The target is a bacterial protein from Betaproteobacteria that contains a Tn5 transposase dimerisation domain. The sequence used here may cover just one domain of it.

Target sequence: MQLDSYAKLERAIALYLVVAWRIGHLMRLGRTHPELDAGIAFAPDEIRVAYALHGKRPPSKPKVNQVLRLIAMLGGFIGRKGDGESGVKSIWLGLQKIRTVIQALPLIEAGNAGGVV

The binder is a miniprotein of 76 residues.

Starting binder sequence: MNIAEFMDELPESGKLKKMSPDELAAELQKFFGDDITVTATKTRYPDYGVIVFTVTFTLKDGTKETINMVVEDDNN

The site is mostly helical. It runs from the target's Arg11 past a hydrophobic stretch to Trp21, His25 and Arg28, continues through a loop to Ile40, and includes Arg99 on another helix. Every structure and effect described here is a model's prediction, and none has been checked by experiment.

All mutations are in the binder. Each mutant is compared with the baseline, the best design so far, and its mutations are carried forward only if it becomes the new baseline.

## Position 67

What happens on changing isoleucine 67 to tyrosine, in the binder's third strand, where the isoleucine rests against the target's Arg22?

The mutant ranks level with the baseline. Tyr67 keeps that contact and reaches the target's Val19, while the binder's Met1 loses touch with the target's Glu10. The ring fits, but brings no net gain here.

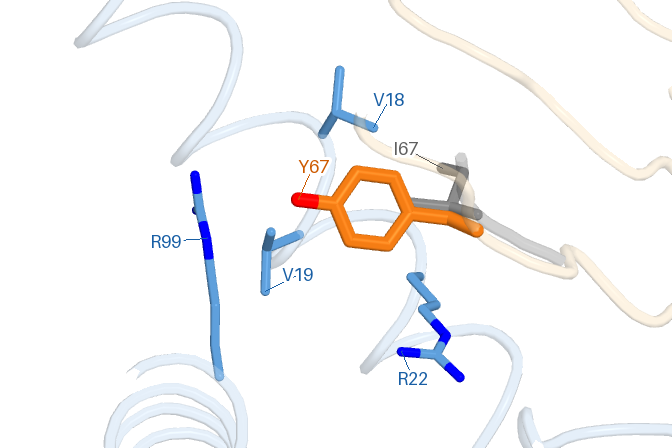
Isoleucine 67 to tyrosine, with the old side chain in gray, the new one in orange and the target's Val18, Val19, Arg22 and Arg99 in blue. Each close-up shows one of several predicted models, with close polar atoms joined by dashes; a bond that most other predictions lack is treated as absent in the text.

## Positions 6 and 65

Phe6, in the binder's first helix, touches the target's Leu17, and Glu65, in the third strand, forms a salt bridge with the target's Arg99. What follows from phenylalanine 6 to proline plus glutamate 65 to aspartate?

The ranking hardly moves. Both interactions survive, though the Met1 contact is again lost. Aspartate preserves the charge, and proline may be tolerated because it lies near the start of the helix.

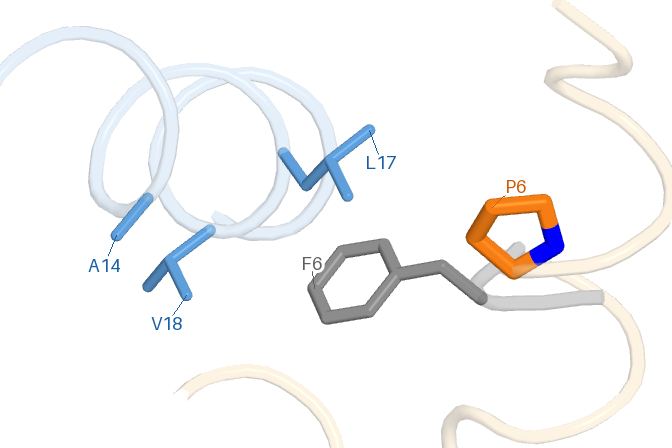
Phenylalanine 6 to proline, beside the target's Ala14, Leu17 and Val18.

## Positions 50 and 72

How does the binder take valine 50 to tyrosine together with glutamate 72 to valine? Val50, in the second strand, meets the target's His33 and Leu36. Glu72, in the third, makes a salt bridge to the target's Arg28, hydrogen bonds to Thr32 and touches His33.

This mutant ranks worse, and its position on the target cannot be reliably predicted. Valine cannot replace the glutamate's polar bonds, and tyrosine may crowd the target's loop, but either mutation could be responsible.

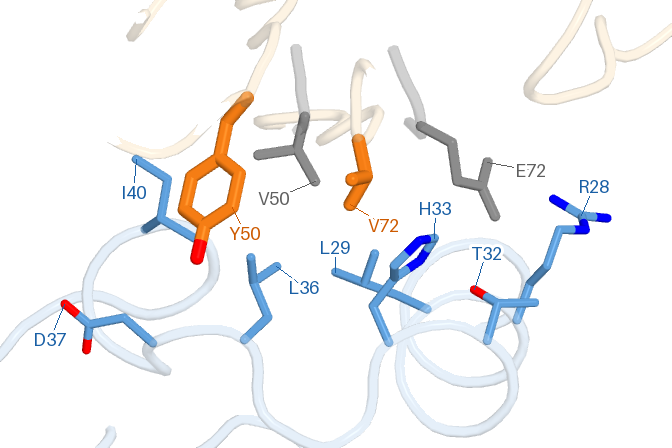
Valine 50 to tyrosine and glutamate 72 to valine, near the target's Arg28, Thr32, His33 and Leu36.

## Positions 48 and 65

Tyr48 lies in a binder loop against the target's Leu36 and Ile40. What comes of tyrosine 48 to tryptophan, combined with glutamate 65 to aspartate at the salt bridge to the target's Arg99?

The pair makes no real difference. Trp48 adds contacts with the target's Glu35 and Asp37, and its backbone hydrogen bonds to His33. Asp65 holds the salt bridge, and the Met1 contact disappears. Covering more of this loop does not necessarily improve a design.

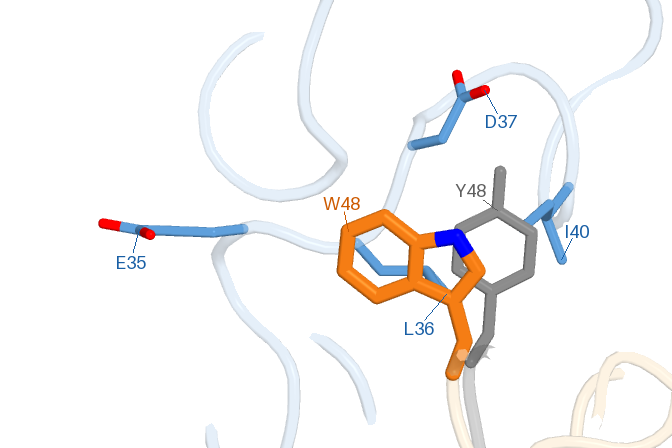
Tyrosine 48 to tryptophan, with the target's Glu35, Leu36, Asp37 and Ile40.

## Positions 57 and 65

What about phenylalanine 57 to isoleucine with glutamate 65 to arginine? Phe57, in the second strand, covers the target's Leu15 and Val18, while Glu65 pairs with its Arg99.

The mutant ranks alongside the baseline. Ile57 keeps only the Leu15 contact, and Arg65 also leans on Leu15, with its positive charge close to Arg99. The binder's Met1 and Leu16 lose their contacts. These changes look unfavorable, so the salt bridge appears dispensable in this design.

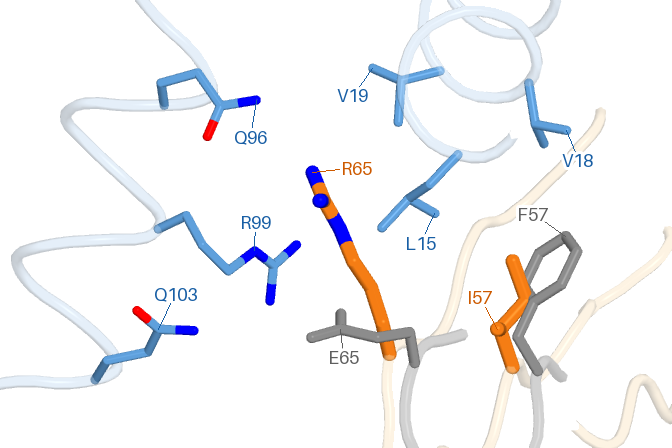
Glutamate 65 to arginine and phenylalanine 57 to isoleucine, near the target's Leu15, Val18 and Arg99.

## Position 59

Leu59, in the second strand, has no consistent contact with the target. Does leucine 59 to lysine alter anything?

The ranking is essentially unchanged. Lysine finds no steady partner either, which probably explains why the added charge matters so little.

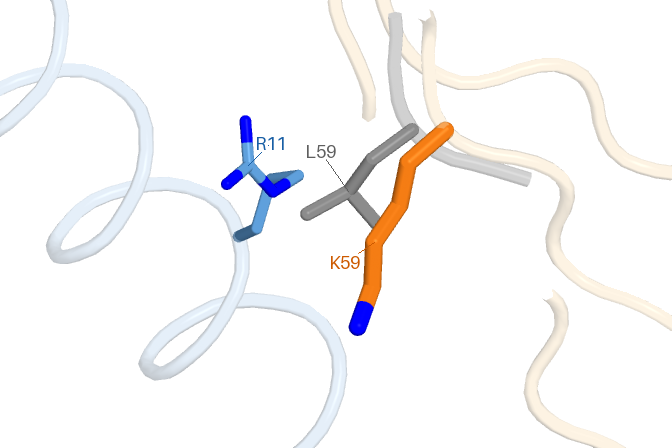
Leucine 59 to lysine, near the target's Arg11.

## Position 7

Met7, in the first helix, only grazes the target's Leu17. What does methionine 7 to leucine do?

It ranks far better and becomes the baseline. The binder shifts on the target, and Leu7 settles against the target's Trp21. The binder's Asn2 now meets Leu17, and its Ile3 meets Ala14 and Val18, while Met1, Phe6 and Leu10 give up their contacts. Leucine is less flexible than methionine and suits a flat aromatic face, so it plausibly seats the whole helix more favorably.

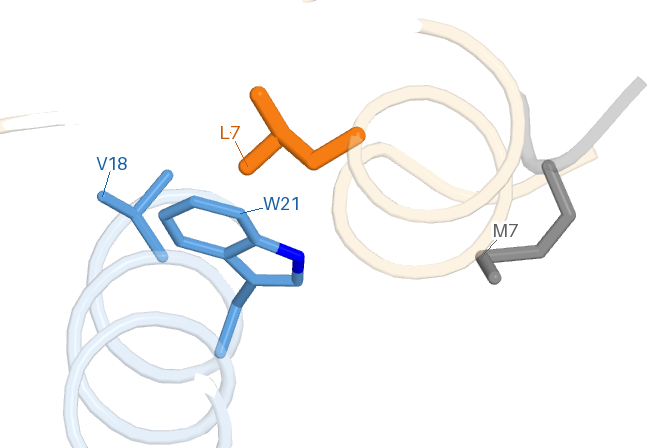
Methionine 7 to leucine, with the earlier binder overlaid on the new pose, beside the target's Val18 and Trp21.

## Position 7 again

With Leu7 lying against the target's Trp21, what is the effect of leucine 7 to isoleucine?

The mutant ranks far worse. Ile7 makes no lasting contact, the binder's Asp8 loses its hydrogen bond to Trp21, and its Asn68 leaves the target's Ala41. Isoleucine is as large as leucine but branches closer to the backbone. Shape therefore seems to matter here, beyond simple hydrophobicity.

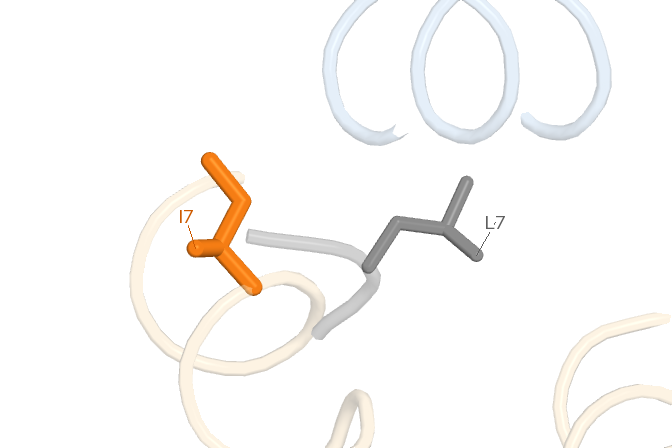
Leucine 7 to isoleucine, with the earlier binder overlaid on the new pose and no target residue near enough to draw.

## Position 8

Next along the helix, Asp8 hydrogen bonds to the target's Trp21. How does aspartate 8 to phenylalanine fare?

It ranks worse than the baseline. Phe8 merely brushes Trp21 and cannot accept the hydrogen bond. The likely cost is a polar interaction lost with little packing in return.

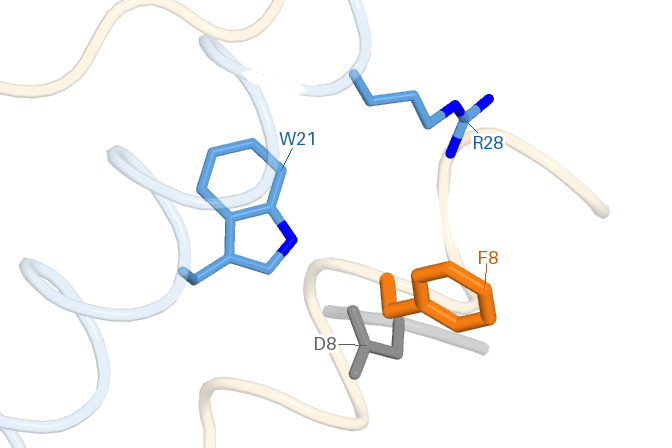
Aspartate 8 to phenylalanine, beside the target's Trp21 and Arg28.

## Positions 65 and 69

In the third strand, Glu65 now touches the target's Leu15 and Val19 as well as pairing with Arg99, and Met69 rests on its Trp21. What results from glutamate 65 to arginine plus methionine 69 to arginine?

The design ranks far worse, with no trustworthy placement on the target. Added positive charge may be unwelcome on this arginine-rich surface, particularly in place of a hydrophobic contact. Arg65 is tolerated in the earlier mutant, which casts suspicion on Arg69, but the baseline has changed and neither is tested alone.

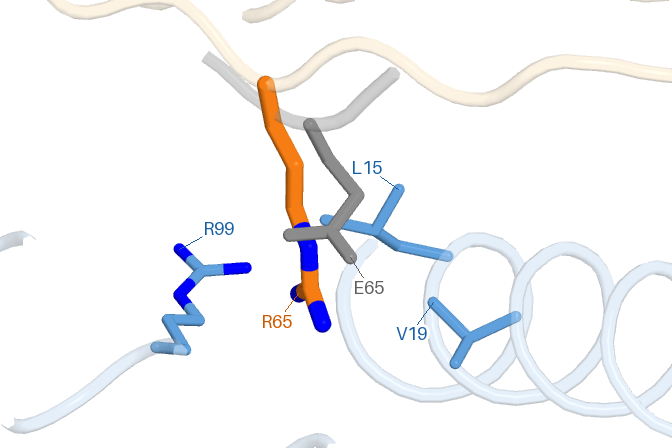
Glutamate 65 to arginine, near the target's Leu15, Val19 and Arg99.

## Positions 8 and 11

What if aspartate 8 to phenylalanine is joined by proline 11 to glutamate? Both lie in the first helix, where Asp8 hydrogen bonds to the target's Trp21 and Pro11 currently has no stable contact.

This mutant ranks better, and both mutations enter the baseline. Glu11 hydrogen bonds to the target's Trp21 and His25 and forms a salt bridge with Arg28, against which Phe8 now lies. The binder's Ala4 and Val70 also gain contacts, with the target's Leu17 and Ile40 respectively. Since Phe8 alone ranks worse, Glu11 makes the difference in this pair, probably by restoring a partner for Trp21 while engaging its neighbors.

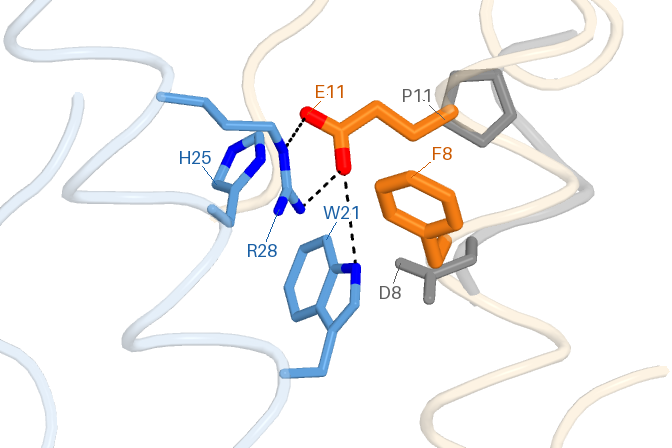
Aspartate 8 to phenylalanine and proline 11 to glutamate, with the target's Trp21, His25 and Arg28.

## Position 8 again

Phe8 now sits against the target's Arg28. Where does phenylalanine 8 to leucine leave the design?

It ranks much as before. Leu8 only skims the target's Trp21 and Arg28, suggesting that the ring contributes little once Glu11 is present.

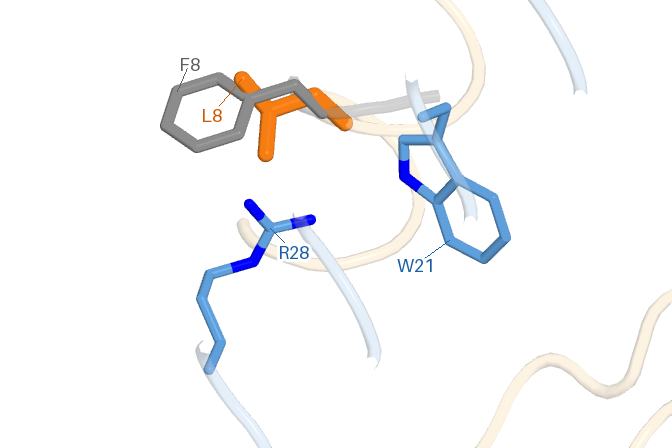
Phenylalanine 8 to leucine, near the target's Trp21 and Arg28.

## Position 67 again

In the present baseline, Ile67 touches the target's Val18, Trp21 and Arg22. What does isoleucine 67 to tyrosine do in this setting?

The mutant ranks better and takes over as the baseline. Tyr67 lies against Val18 and Arg22 but no longer Trp21, so the contacts alone do not explain the gain. An aromatic ring can pair well with arginine, and the shifted pose may suit it. The same mutation is neutral in the starting design, so its value depends on context.

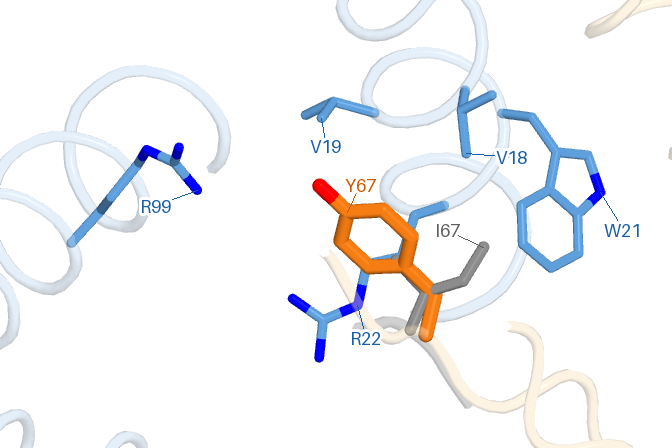
Isoleucine 67 to tyrosine, among the target's Val18, Val19, Trp21 and Arg22.

## Position 1

Met1, at the binder's tip, no longer has a steady contact. Does methionine 1 to glutamate matter?

There is no appreciable change in rank. Glu1 also fails to engage the target, as might be expected of a loose chain end.

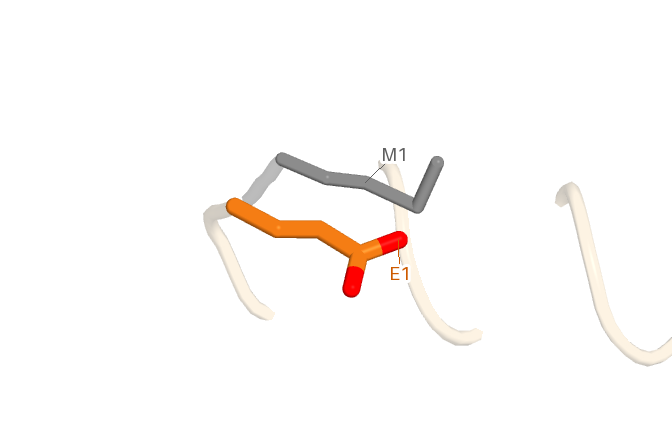
Methionine 1 to glutamate, with no target residue near enough to draw.

## Position 48

From its loop, Tyr48 touches the target's Leu36, Asp37 and Ile40 and hydrogen bonds to Asp37. How does tyrosine 48 to valine compare?

The two designs rank about equally, although Val48 retains only the Leu36 contact. Together with the earlier tryptophan mutant, this suggests that side-chain size matters little here.

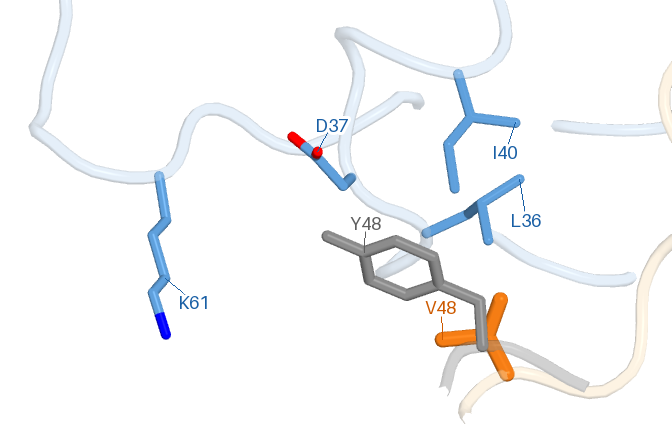
Tyrosine 48 to valine, near the target's Leu36, Asp37, Ile40 and Lys61.

## Positions 26 and 52

Ala26, in the second helix, has no regular target contact, and Val52, in the second strand, just brushes the target's Ile40. What follows from alanine 26 to glutamate with valine 52 to alanine?

The ranking holds steady. Glu26 finds no partner, and Ala52 still only brushes Ile40. The binder's Val50 and Val70 pick up contacts with the target's Leu36 and Ala41 respectively, without evident benefit.

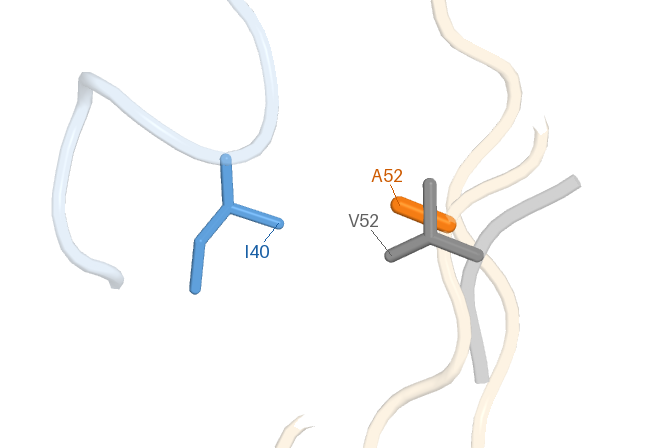
Valine 52 to alanine, beside the target's Ile40.

## Positions 35 and 52

How does the design respond to aspartate 35 to arginine and valine 52 to tyrosine? Asp35, in a loop, lightly touches the target's Arg11, and Val52 is similarly marginal at its Ile40.

It ranks far worse. Yet Arg35 forms a salt bridge with the target's Glu10 and lies against Arg11, and Tyr52 makes fuller contact with Ile40. These gains do not explain the drop. Repulsion from Arg11 or strain from the bulky tyrosine is possible, but the mutations cannot be separated.

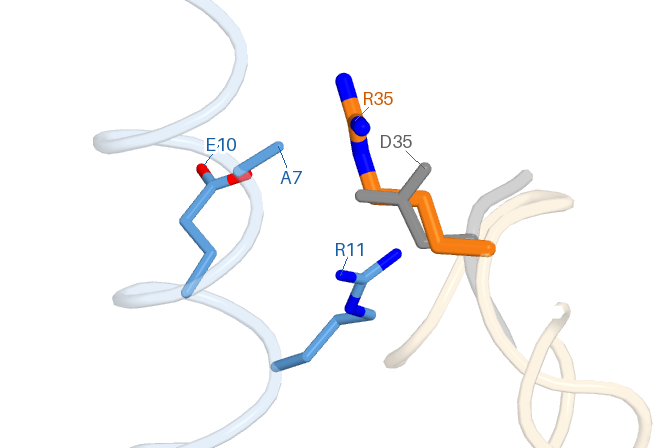
Aspartate 35 to arginine, near the target's Ala7, Glu10 and Arg11.

## Position 52

What does valine 52 to alanine do by itself, at the fringe of the target's Ile40?

It neither raises nor lowers the rank noticeably. Ala52 keeps the faint contact, and the binder's Val70 again reaches the target's Ala41. Valine's extra methyl groups seem unnecessary.

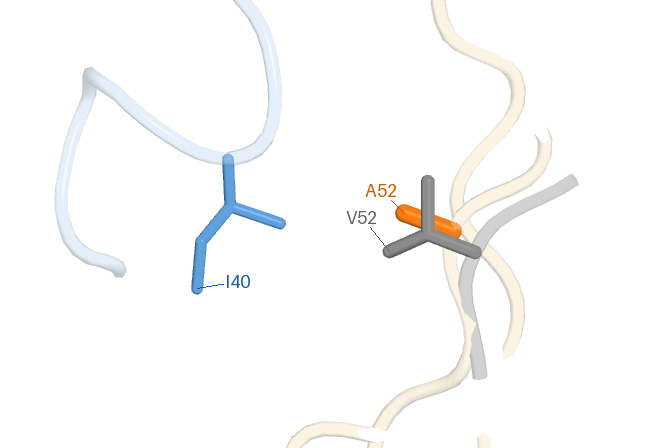
Valine 52 to alanine as a single mutation, with the target's Ile40.

## Positions 2 and 66

Asn2, just before the first helix, touches the target's Leu17, while Thr66, in the third strand, has no persistent contact. What comes of asparagine 2 to aspartate plus threonine 66 to lysine?

The mutant is on a par with the baseline. Asp2 keeps the Leu17 contact, probably because its shape resembles asparagine's, and Lys66 does not engage the target.

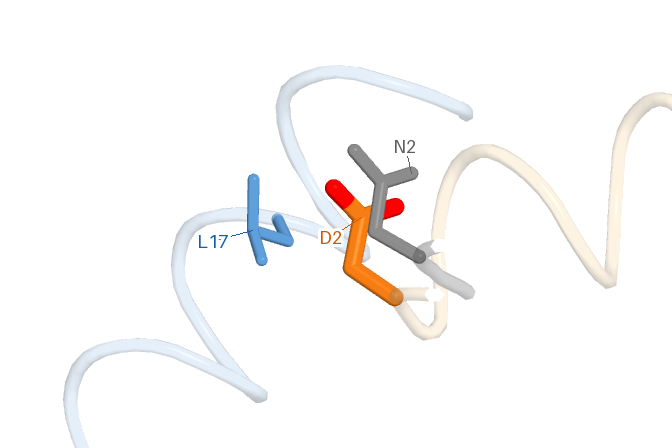
Asparagine 2 to aspartate, beside the target's Leu17.

## The resulting design

The best design carries methionine 7 to leucine, aspartate 8 to phenylalanine, proline 11 to glutamate and isoleucine 67 to tyrosine. It ranks far better than the starting binder, and its interface is predicted with confidence.

Final binder sequence: MNIAEFLFELEESGKLKKMSPDELAAELQKFFGDDITVTATKTRYPDYGVIVFTVTFTLKDGTKETYNMVVEDDNN

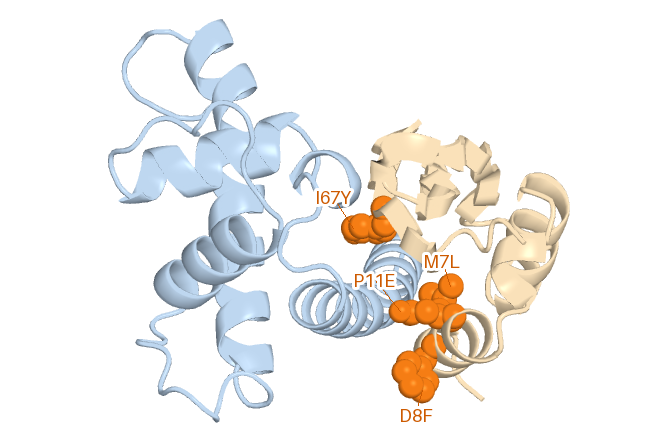
The final complex, with the target in pale blue, the binder in pale orange and the side chains that differ from the start as orange spheres.

## What the target wants

The predictions favor a binder built around the target's Trp21. Leucine at binder position 7 suits that ring far better than methionine or isoleucine, and the binder's Met69 also rests against it. Glutamate at position 11 links the target's Trp21, His25 and Arg28, and with it in place, position 8 accepts phenylalanine or leucine. In this arrangement, tyrosine at 67 is preferred over isoleucine against the target's Val18 and Arg22.

Around this center, the binder's Ile3 and Phe57 cover the hydrophobic stretch from the target's Leu15 to Val18. The binder's Glu72 hydrogen bonds to the target's His33, and its Glu65 pairs with Arg99, though neither is shown to be essential. Binder positions 1, 2, 26, 48, 59 and 66 tolerate the mutations tried, and 52 accepts alanine.

The predictions argue against isoleucine at 7 and against removing the hydrogen bond to the target's Trp21 without a replacement. Three combinations are also disfavored, without a single culprit being identified: arginines at 65 and 69, tyrosine at 50 with valine at 72, and arginine at 35 with tyrosine at 52. Overall, they favor well-shaped hydrophobic side chains and a well-placed acidic group around the target's Trp21 over extra contacts at the edges.